The target was GrlR, a negative regulator of the type III secretion system, from an unclassified Bosea.

Target sequence, possibly a single domain of the protein: MSVQAGTYRASFMTPLGAGTGVIVIQEGKARGGDSAMMYVGTYEEDDSSISAILTVTRHSNTPGIQSVFGVDNITAQFRGQVNGSLIELRGSSPQAPGIEMRATLTRLAD

Starting binder, a 91-residue minibinder: DDDDLAEYSDERLIKAVFRYKEIFLRLIDELKNGNEENPEAIKERIIYLYRLIKRIIRYLLRRGSVDEEDVRKLLEIEKDIDREYREAIGQ

Here is the predicted structure of the unmutated complex.
Amino acid sequence: MSVQAGTYRASFMTPLGAGTGVIVIQEGKARGGDSAMMYVGTYEEDDSSISAILTVTRHSNTPGIQSVFGVDNITAQFRGQVNGSLIELRGSSPQAPGIEMRATLTRLAD
Amino acid sequence: DDDDLAEYSDERLIKAVFRYKEIFLRLIDELKNGNEENPEAIKERIIYLYRLIKRIIRYLLRRGSVDEEDVRKLLEIEKDIDREYREAIGQ
């Protein structure tokens, strides 16, 4: 079951907080963001499994908005499962020891 | 288990302890000021960070490679967060 290309709502959380963003997935590339952070990366799929590497970089210095990893400008690794228009992921980052993210991507558009 | 910490350098783990302490203290202040967020969610974050900071400090001290100045800073952080945690969460 291959990942569908398109625009996804990303709902993500760590023990430090939660957030929502938008990410476009196509041809092994992922691009997106939210009100403070930009996401850029790649993904690979194998059957229903998916793995990804994203860089997360602050694009706006809005006071009071913090990364759910607690650190700006990080690299995060994700693994998870693809089920049609839904992708469920778990992620971590070398810049944020001991913090795991859970993310759900829901396809909104092509 | 501390397997997830073994791949990190002392410097990376120490930096994480300082950063997590800052977040921990900010959450303590938010809980005391009775902000409009869900106080149970704030408490859960405080508990998680408390346990994580202590786990990293204990791991670093057991590793035995951290210099004396940083050991002193880590022990001071542990003392500070123990006090704040006891006052805010009650144990």

Every structure and every change in binding below was computed, not measured.

The first design carried R19N, in the binder's second helix, where the arginine had rested against the target's V71. The prediction classed the edit as affinity-enhancing. The asparagine traded that contact for a hydrogen bond to the backbone of target G70. Glycine leaves its backbone accessible, so a short amide probably suited this loop better than a long, charged side chain. R19N was carried forward.

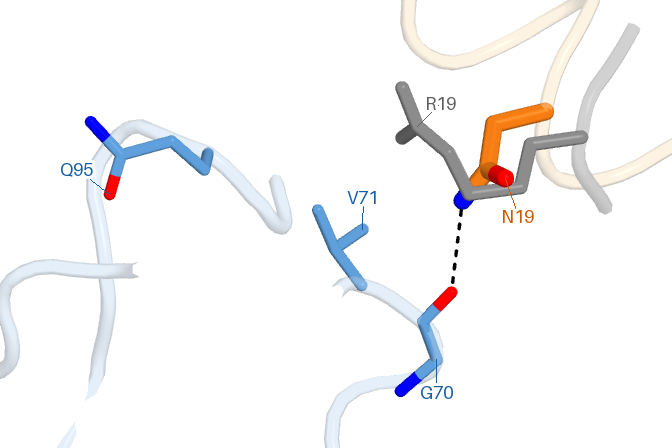
R19N beside target G70, V71 and Q95, with the old side chain in gray, the new one in orange and the target's residues in blue. Dashes in these pictures mark polar contacts in a single prediction; the text counts only contacts that most of the models share.

Next came A16L, also in the second helix, at an alanine that sat against target P97. This variant was predicted to be a far worse binder than the best design so far. It could not be placed on the target with confidence, so there were no new contacts to read. Leucine may have been too large for the space beside the proline. The alanine stayed.

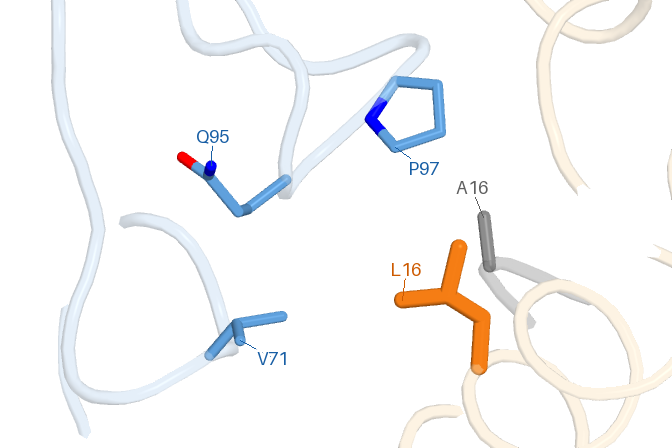
A16L with target V71, Q95 and P97.

Y8W changed a binder loop residue that lay against target P94 and P97 and formed a hydrogen bond to the backbone of target S93. With this edit, the binder was expected to grip more loosely than the best design so far. Tryptophan still met both prolines, but the bond to S93 was gone. Either the missing hydroxyl or the bulkier ring could have been responsible, and Y8 was kept.

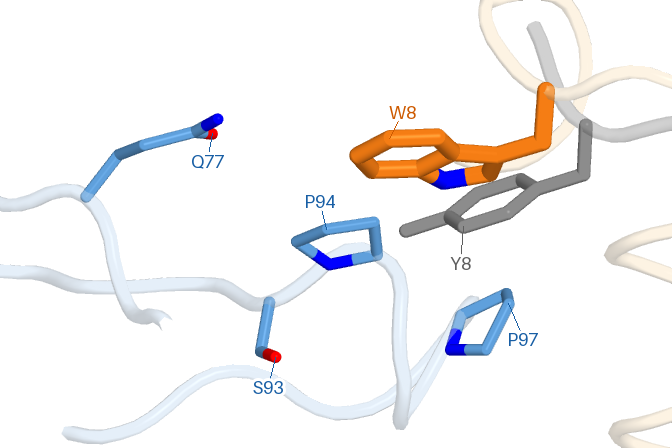
Y8W with target Q77, S93, P94 and P97.

R12N+R45K replaced arginines in the second and third helices. Binder R12 had leaned on target P94 and binder R45 on target L16, each also making a hydrogen bond to its partner's backbone. The predicted call was that the pair enhanced binding. K45 preserved both interactions with L16, while N12 only grazed target P94 and P97. The contacts did not explain the gain, and neither edit could be credited alone. Both were carried forward.

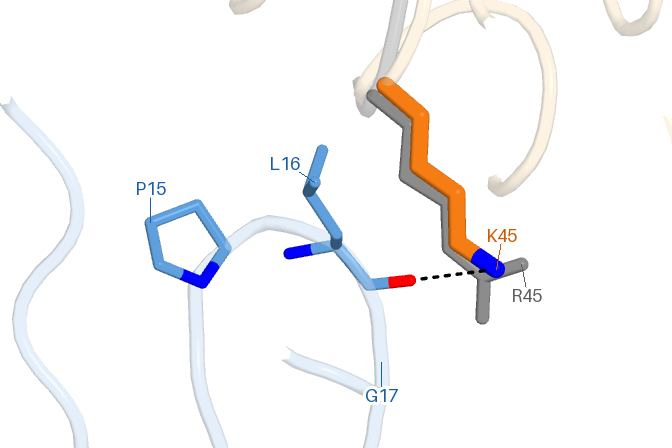
R45K with target P15, L16 and G17.

A16G removed the methyl group that the binder's second helix had set against target P97. It was classed as raising predicted affinity over the best design so far. Glycine itself hardly reached P97, but binder N12 now settled against target P94, and binder Y48 added contacts with target L16 and I99. Glycine usually costs a helix some stability, yet here it may have let the surfaces draw closer, which would also fit leucine's poor showing. A16G was kept.

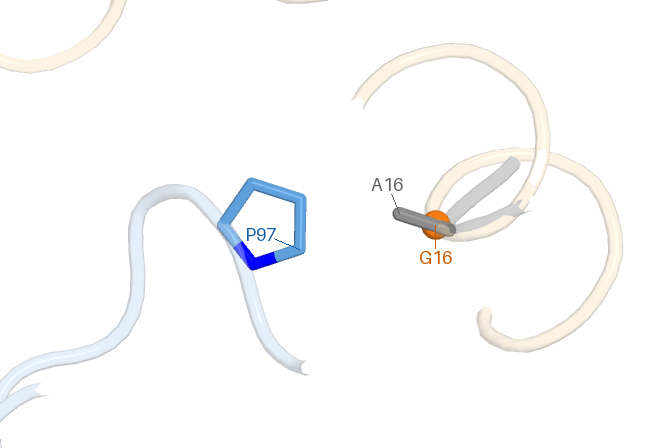
A16G beside target P97.

Q91L altered the binder's C-terminal residue, which had no lasting contact with the target. The variant was modelled as about as good a binder as the best design so far. Leucine found no partner either, presumably because this end of the chain lay away from the interface. The edit was not adopted.

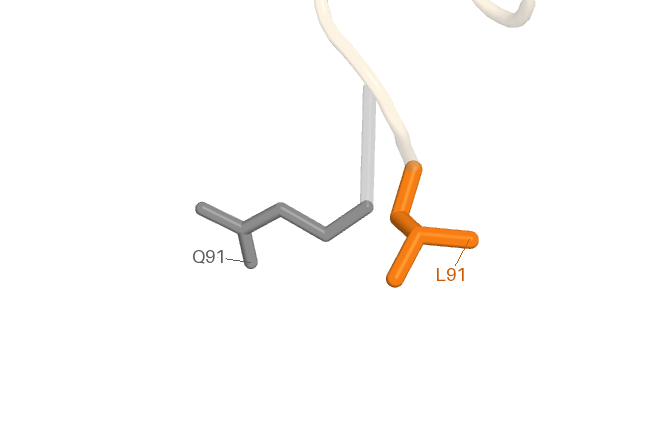
Q91L, with no target residue near enough to draw.

K45W put a large aromatic ring in the third helix, where lysine had lain along target L16 and hydrogen-bonded to its backbone. Once the edit was made, the predicted grip was looser than that of the best design so far. Tryptophan still touched L16 but made no hydrogen bond, suggesting that nonpolar contact alone was not enough here. K45 remained.

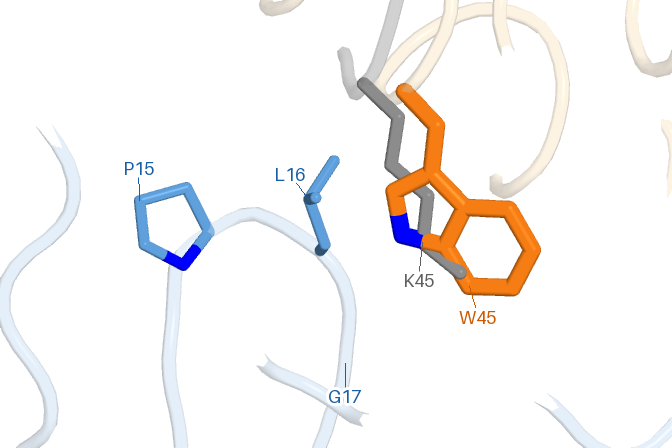
K45W with target P15, L16 and G17.

R83K exchanged one positive residue for another in the binder's fourth helix, at a position with no stable target contact. The computed verdict was essentially no change in binding. Lysine also stayed clear of the target, so this conservative swap probably had little to affect. R83 was left in place.

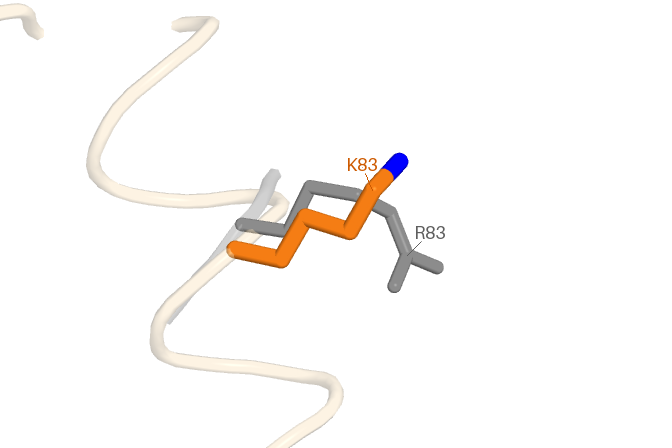
R83K, with no target residue close enough to show.

Y8L+Y20M replaced two binder tyrosines. Y8 had covered target P94 and P97, while Y20, in the second helix, had touched target A96 and I99 and hydrogen-bonded to the backbones of A96 and P97. The prediction classed the pair as affinity-reducing, and it was dropped. L8 still met both prolines, M20 lay against A96, P97 and I99, and binder L5 and I56 gained contact with P97. However, the hydrogen bonds from position 20 vanished, and binder N12 lost its contact with P94. Losing the Y20 hydroxyl was a plausible cause, though neither edit was tested alone.

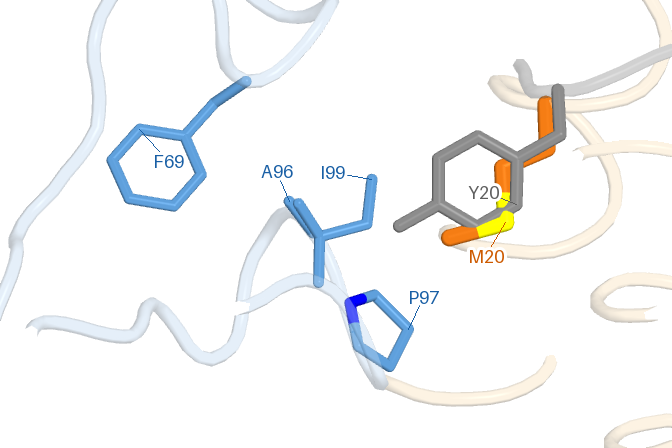
Y20M with target F69, A96, P97 and I99.

D4I+L49Y combined an edit in the first helix, where aspartate had just brushed target G98, with one in the third, where leucine had pressed against target L16. The variant was predicted to bind far worse than the best design so far and was discarded. No reliable bound arrangement emerged. Tyrosine might have crowded L16, or losing an aspartate near the start of a helix might have unsettled the binder, but the effects could not be separated.

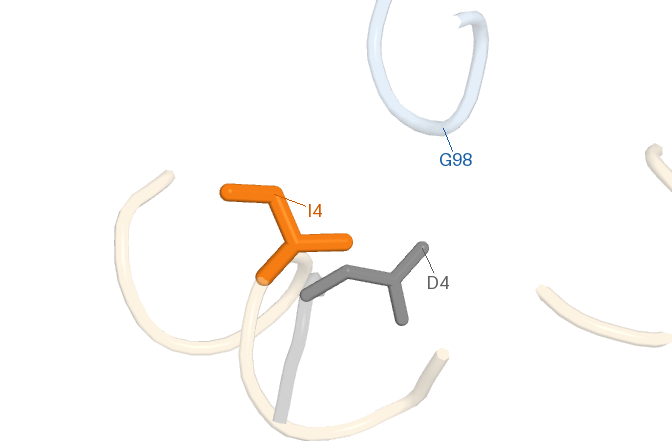
D4I near target G98, with the variant laid onto the earlier design's pose.

N12E brought a negative charge to the second helix, where asparagine had rested on target P94. With it, the binder was expected to hold on about as tightly as the best design so far. Glutamate only skimmed target P94 and P97, while binder Y20 picked up contact with P97. These shifts may have offset each other or simply mattered little. N12 stayed.

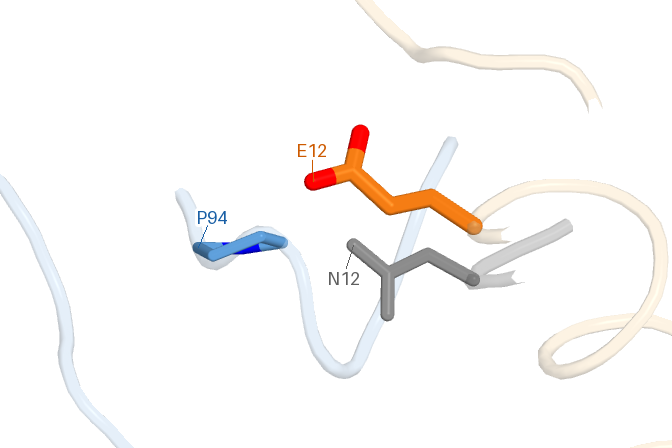
N12E beside target P94.

L52R changed a leucine in the third helix that had nestled against target G98 and I99. The predicted call was a large loss of binding. The variant had no trustworthy placement on the target. A likely reason was that a long, charged arginine fitted poorly into a close, nonpolar contact, where it would have to shed water without an opposite charge to pair with. L52 was retained.

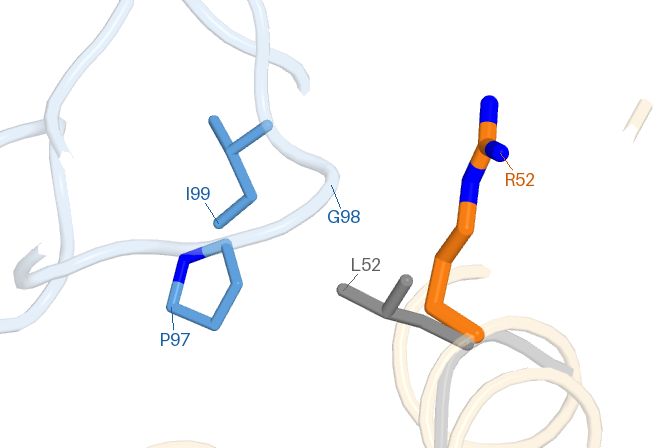
L52R near target P97, G98 and I99, with the variant overlaid on the earlier design's pose.

K45F returned to the binder lysine that both touched target L16 and bonded to its backbone. It was classed as sharply lowering predicted affinity relative to the best design so far, and was set aside. Like tryptophan, phenylalanine kept the contact and lost the hydrogen bond, which its side chain cannot donate. That again pointed to a need for a flexible donor, although the contacts did not explain why this ring fared worse.

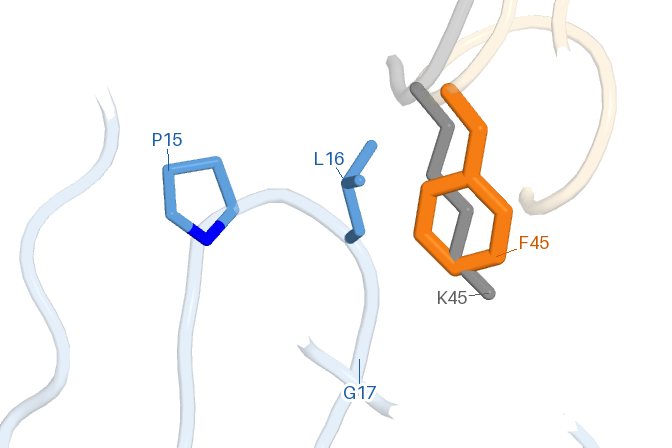
K45F with target P15, L16 and G17.

K45D shortened the same side chain and reversed its charge, right beside the lysine's hydrogen bond to target L16. This variant was modelled as a worse binder than the best design so far. Aspartate made only glancing contact with target P15 and L16, and no hydrogen bond. It was probably too short to lie along L16, and a carboxylate cannot stand in for a donor. Lysine again stayed.

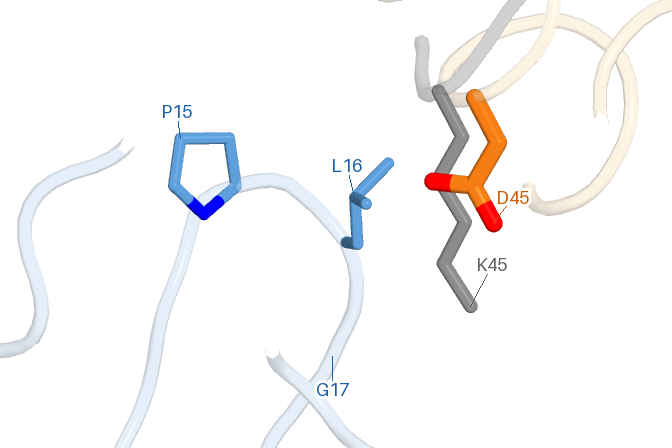
K45D with target P15, L16 and G17.

I56M edited a third-helix residue that had scarcely reached target P97. The prediction classed it as affinity-neutral. The longer methionine made fuller contact with P97, but binder L52 lost its contact with target G98, so the gain and loss may have cancelled. The edit was not carried forward.

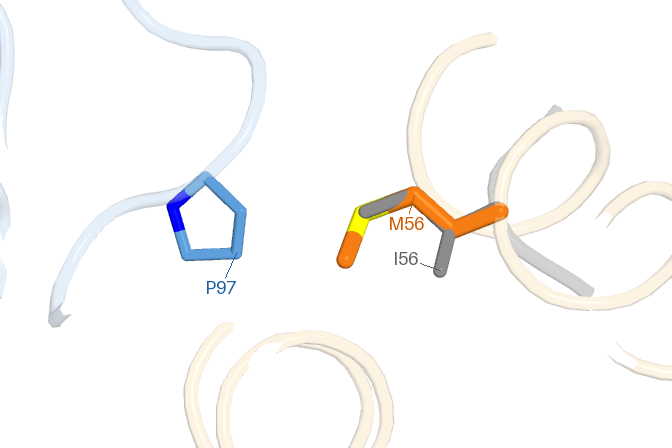
I56M beside target P97.

N19E+Y20W changed neighbors in the second helix. Binder N19 had hydrogen-bonded to the backbone of target G70, and binder Y20 to those of target A96 and P97 while also touching A96 and I99. The variant was predicted to bind less well than the best design so far. E19 rested on target V71 and made no bond to G70. W20 spread across target G70, V71, A96, P97 and I99 but kept only the bond to P97, and binder Y48 came away from target L16. Broader contact apparently did not make up for these losses, though the blame could not be assigned to either edit. Neither was kept.

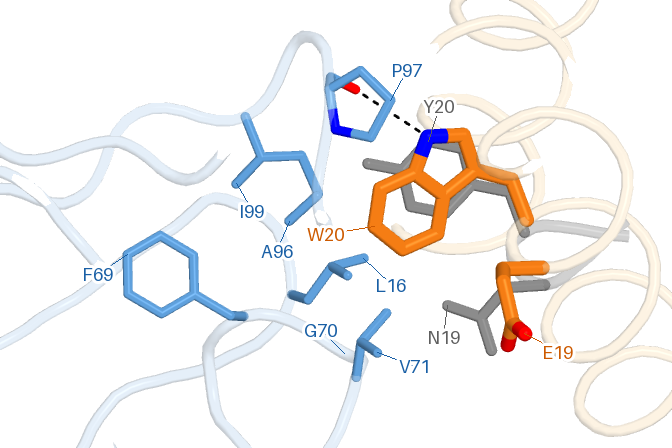
N19E+Y20W with target L16, F69, G70, V71, A96, P97 and I99.

L5M changed a first-helix leucine that had lightly touched target G98. Once it was made, the computed grip was about as tight as that of the best design so far. Methionine touched G98 just as lightly, and binder Y20 gained contact with target P97. Position 5 seemed too peripheral for a similar nonpolar side chain to matter, and L5 stayed.

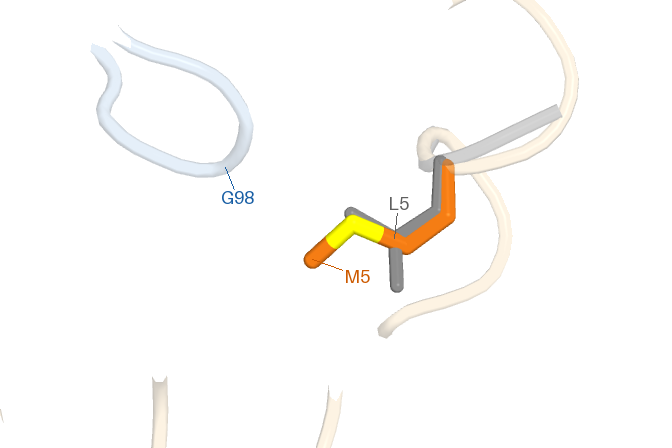
L5M beside target G98.

N12D+R26T edited two positions in the second helix, where asparagine had leaned on target P94 and arginine had faintly contacted target Q66. The predicted call was no appreciable effect on binding. D12, close to asparagine in shape, kept the P94 contact, while T26 had no consistent partner. Neither charge change appeared important, although opposing effects could not be excluded. The pair was not adopted.

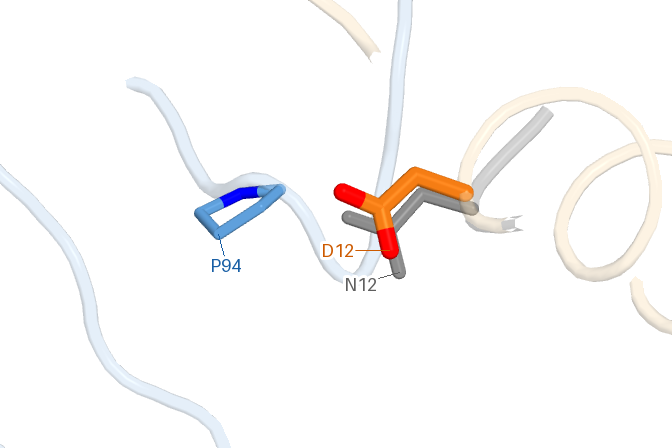
N12D beside target P94.

The best design overall carried R12N+A16G+R19N+R45K. It was predicted to bind far better than the starting binder, and its interface was modelled with confidence.

Final sequence: DDDDLAEYSDENLIKGVFNYKEIFLRLIDELKNGNEENPEAIKEKIIYLYRLIKRIIRYLLRRGSVDEEDVRKLLEIEKDIDREYREAIGQ

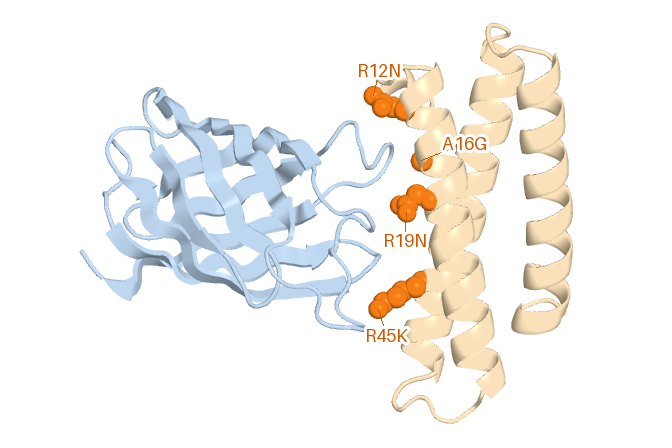
The whole final complex, with the target in pale blue, the binder in pale orange and the side chains that differ from the start as orange spheres.

Taken together, the predictions favored a binder that fitted closely against the target's loops, covering their nonpolar side chains and hydrogen-bonding to their backbones. Along the target loop from P94 to I99, that meant tyrosine at binder position 8 over P94 and P97, leucine at 13 against P97, and leucine at 52 against G98 and I99. Binder Y20 and Y48 each combined ring contact with hydrogen bonding, Y20 to the backbones of target A96 and P97, and Y48 to that of target G98. Position 16 did best with glycine, apparently because space beside P97 was tight.

At target G70, the predictions favored a short amide at binder position 19 that could bond to the backbone, with binder I23 alongside. At target L16, they favored a long, flexible donor such as lysine at binder position 45, with binder Y48 and L49 supplying nonpolar contact. Binder L13, I23 and Y48 were never edited, so their roles rested on the modelled structure alone.

The edits to avoid, by these predictions, were a bulky side chain at binder position 16, arginine at 52, an aromatic ring or aspartate at 45, and tryptophan at 8. Replacing Y20 or enlarging L49 also looked unfavorable, though each was tried only alongside another edit. Position 12 tolerated several polar side chains, and the designs with edits at 5, 26, 56, 83 and 91 changed little. Wherever a design added nonpolar contact while giving up hydrogen bonds to the target's backbone, its predicted binding fell.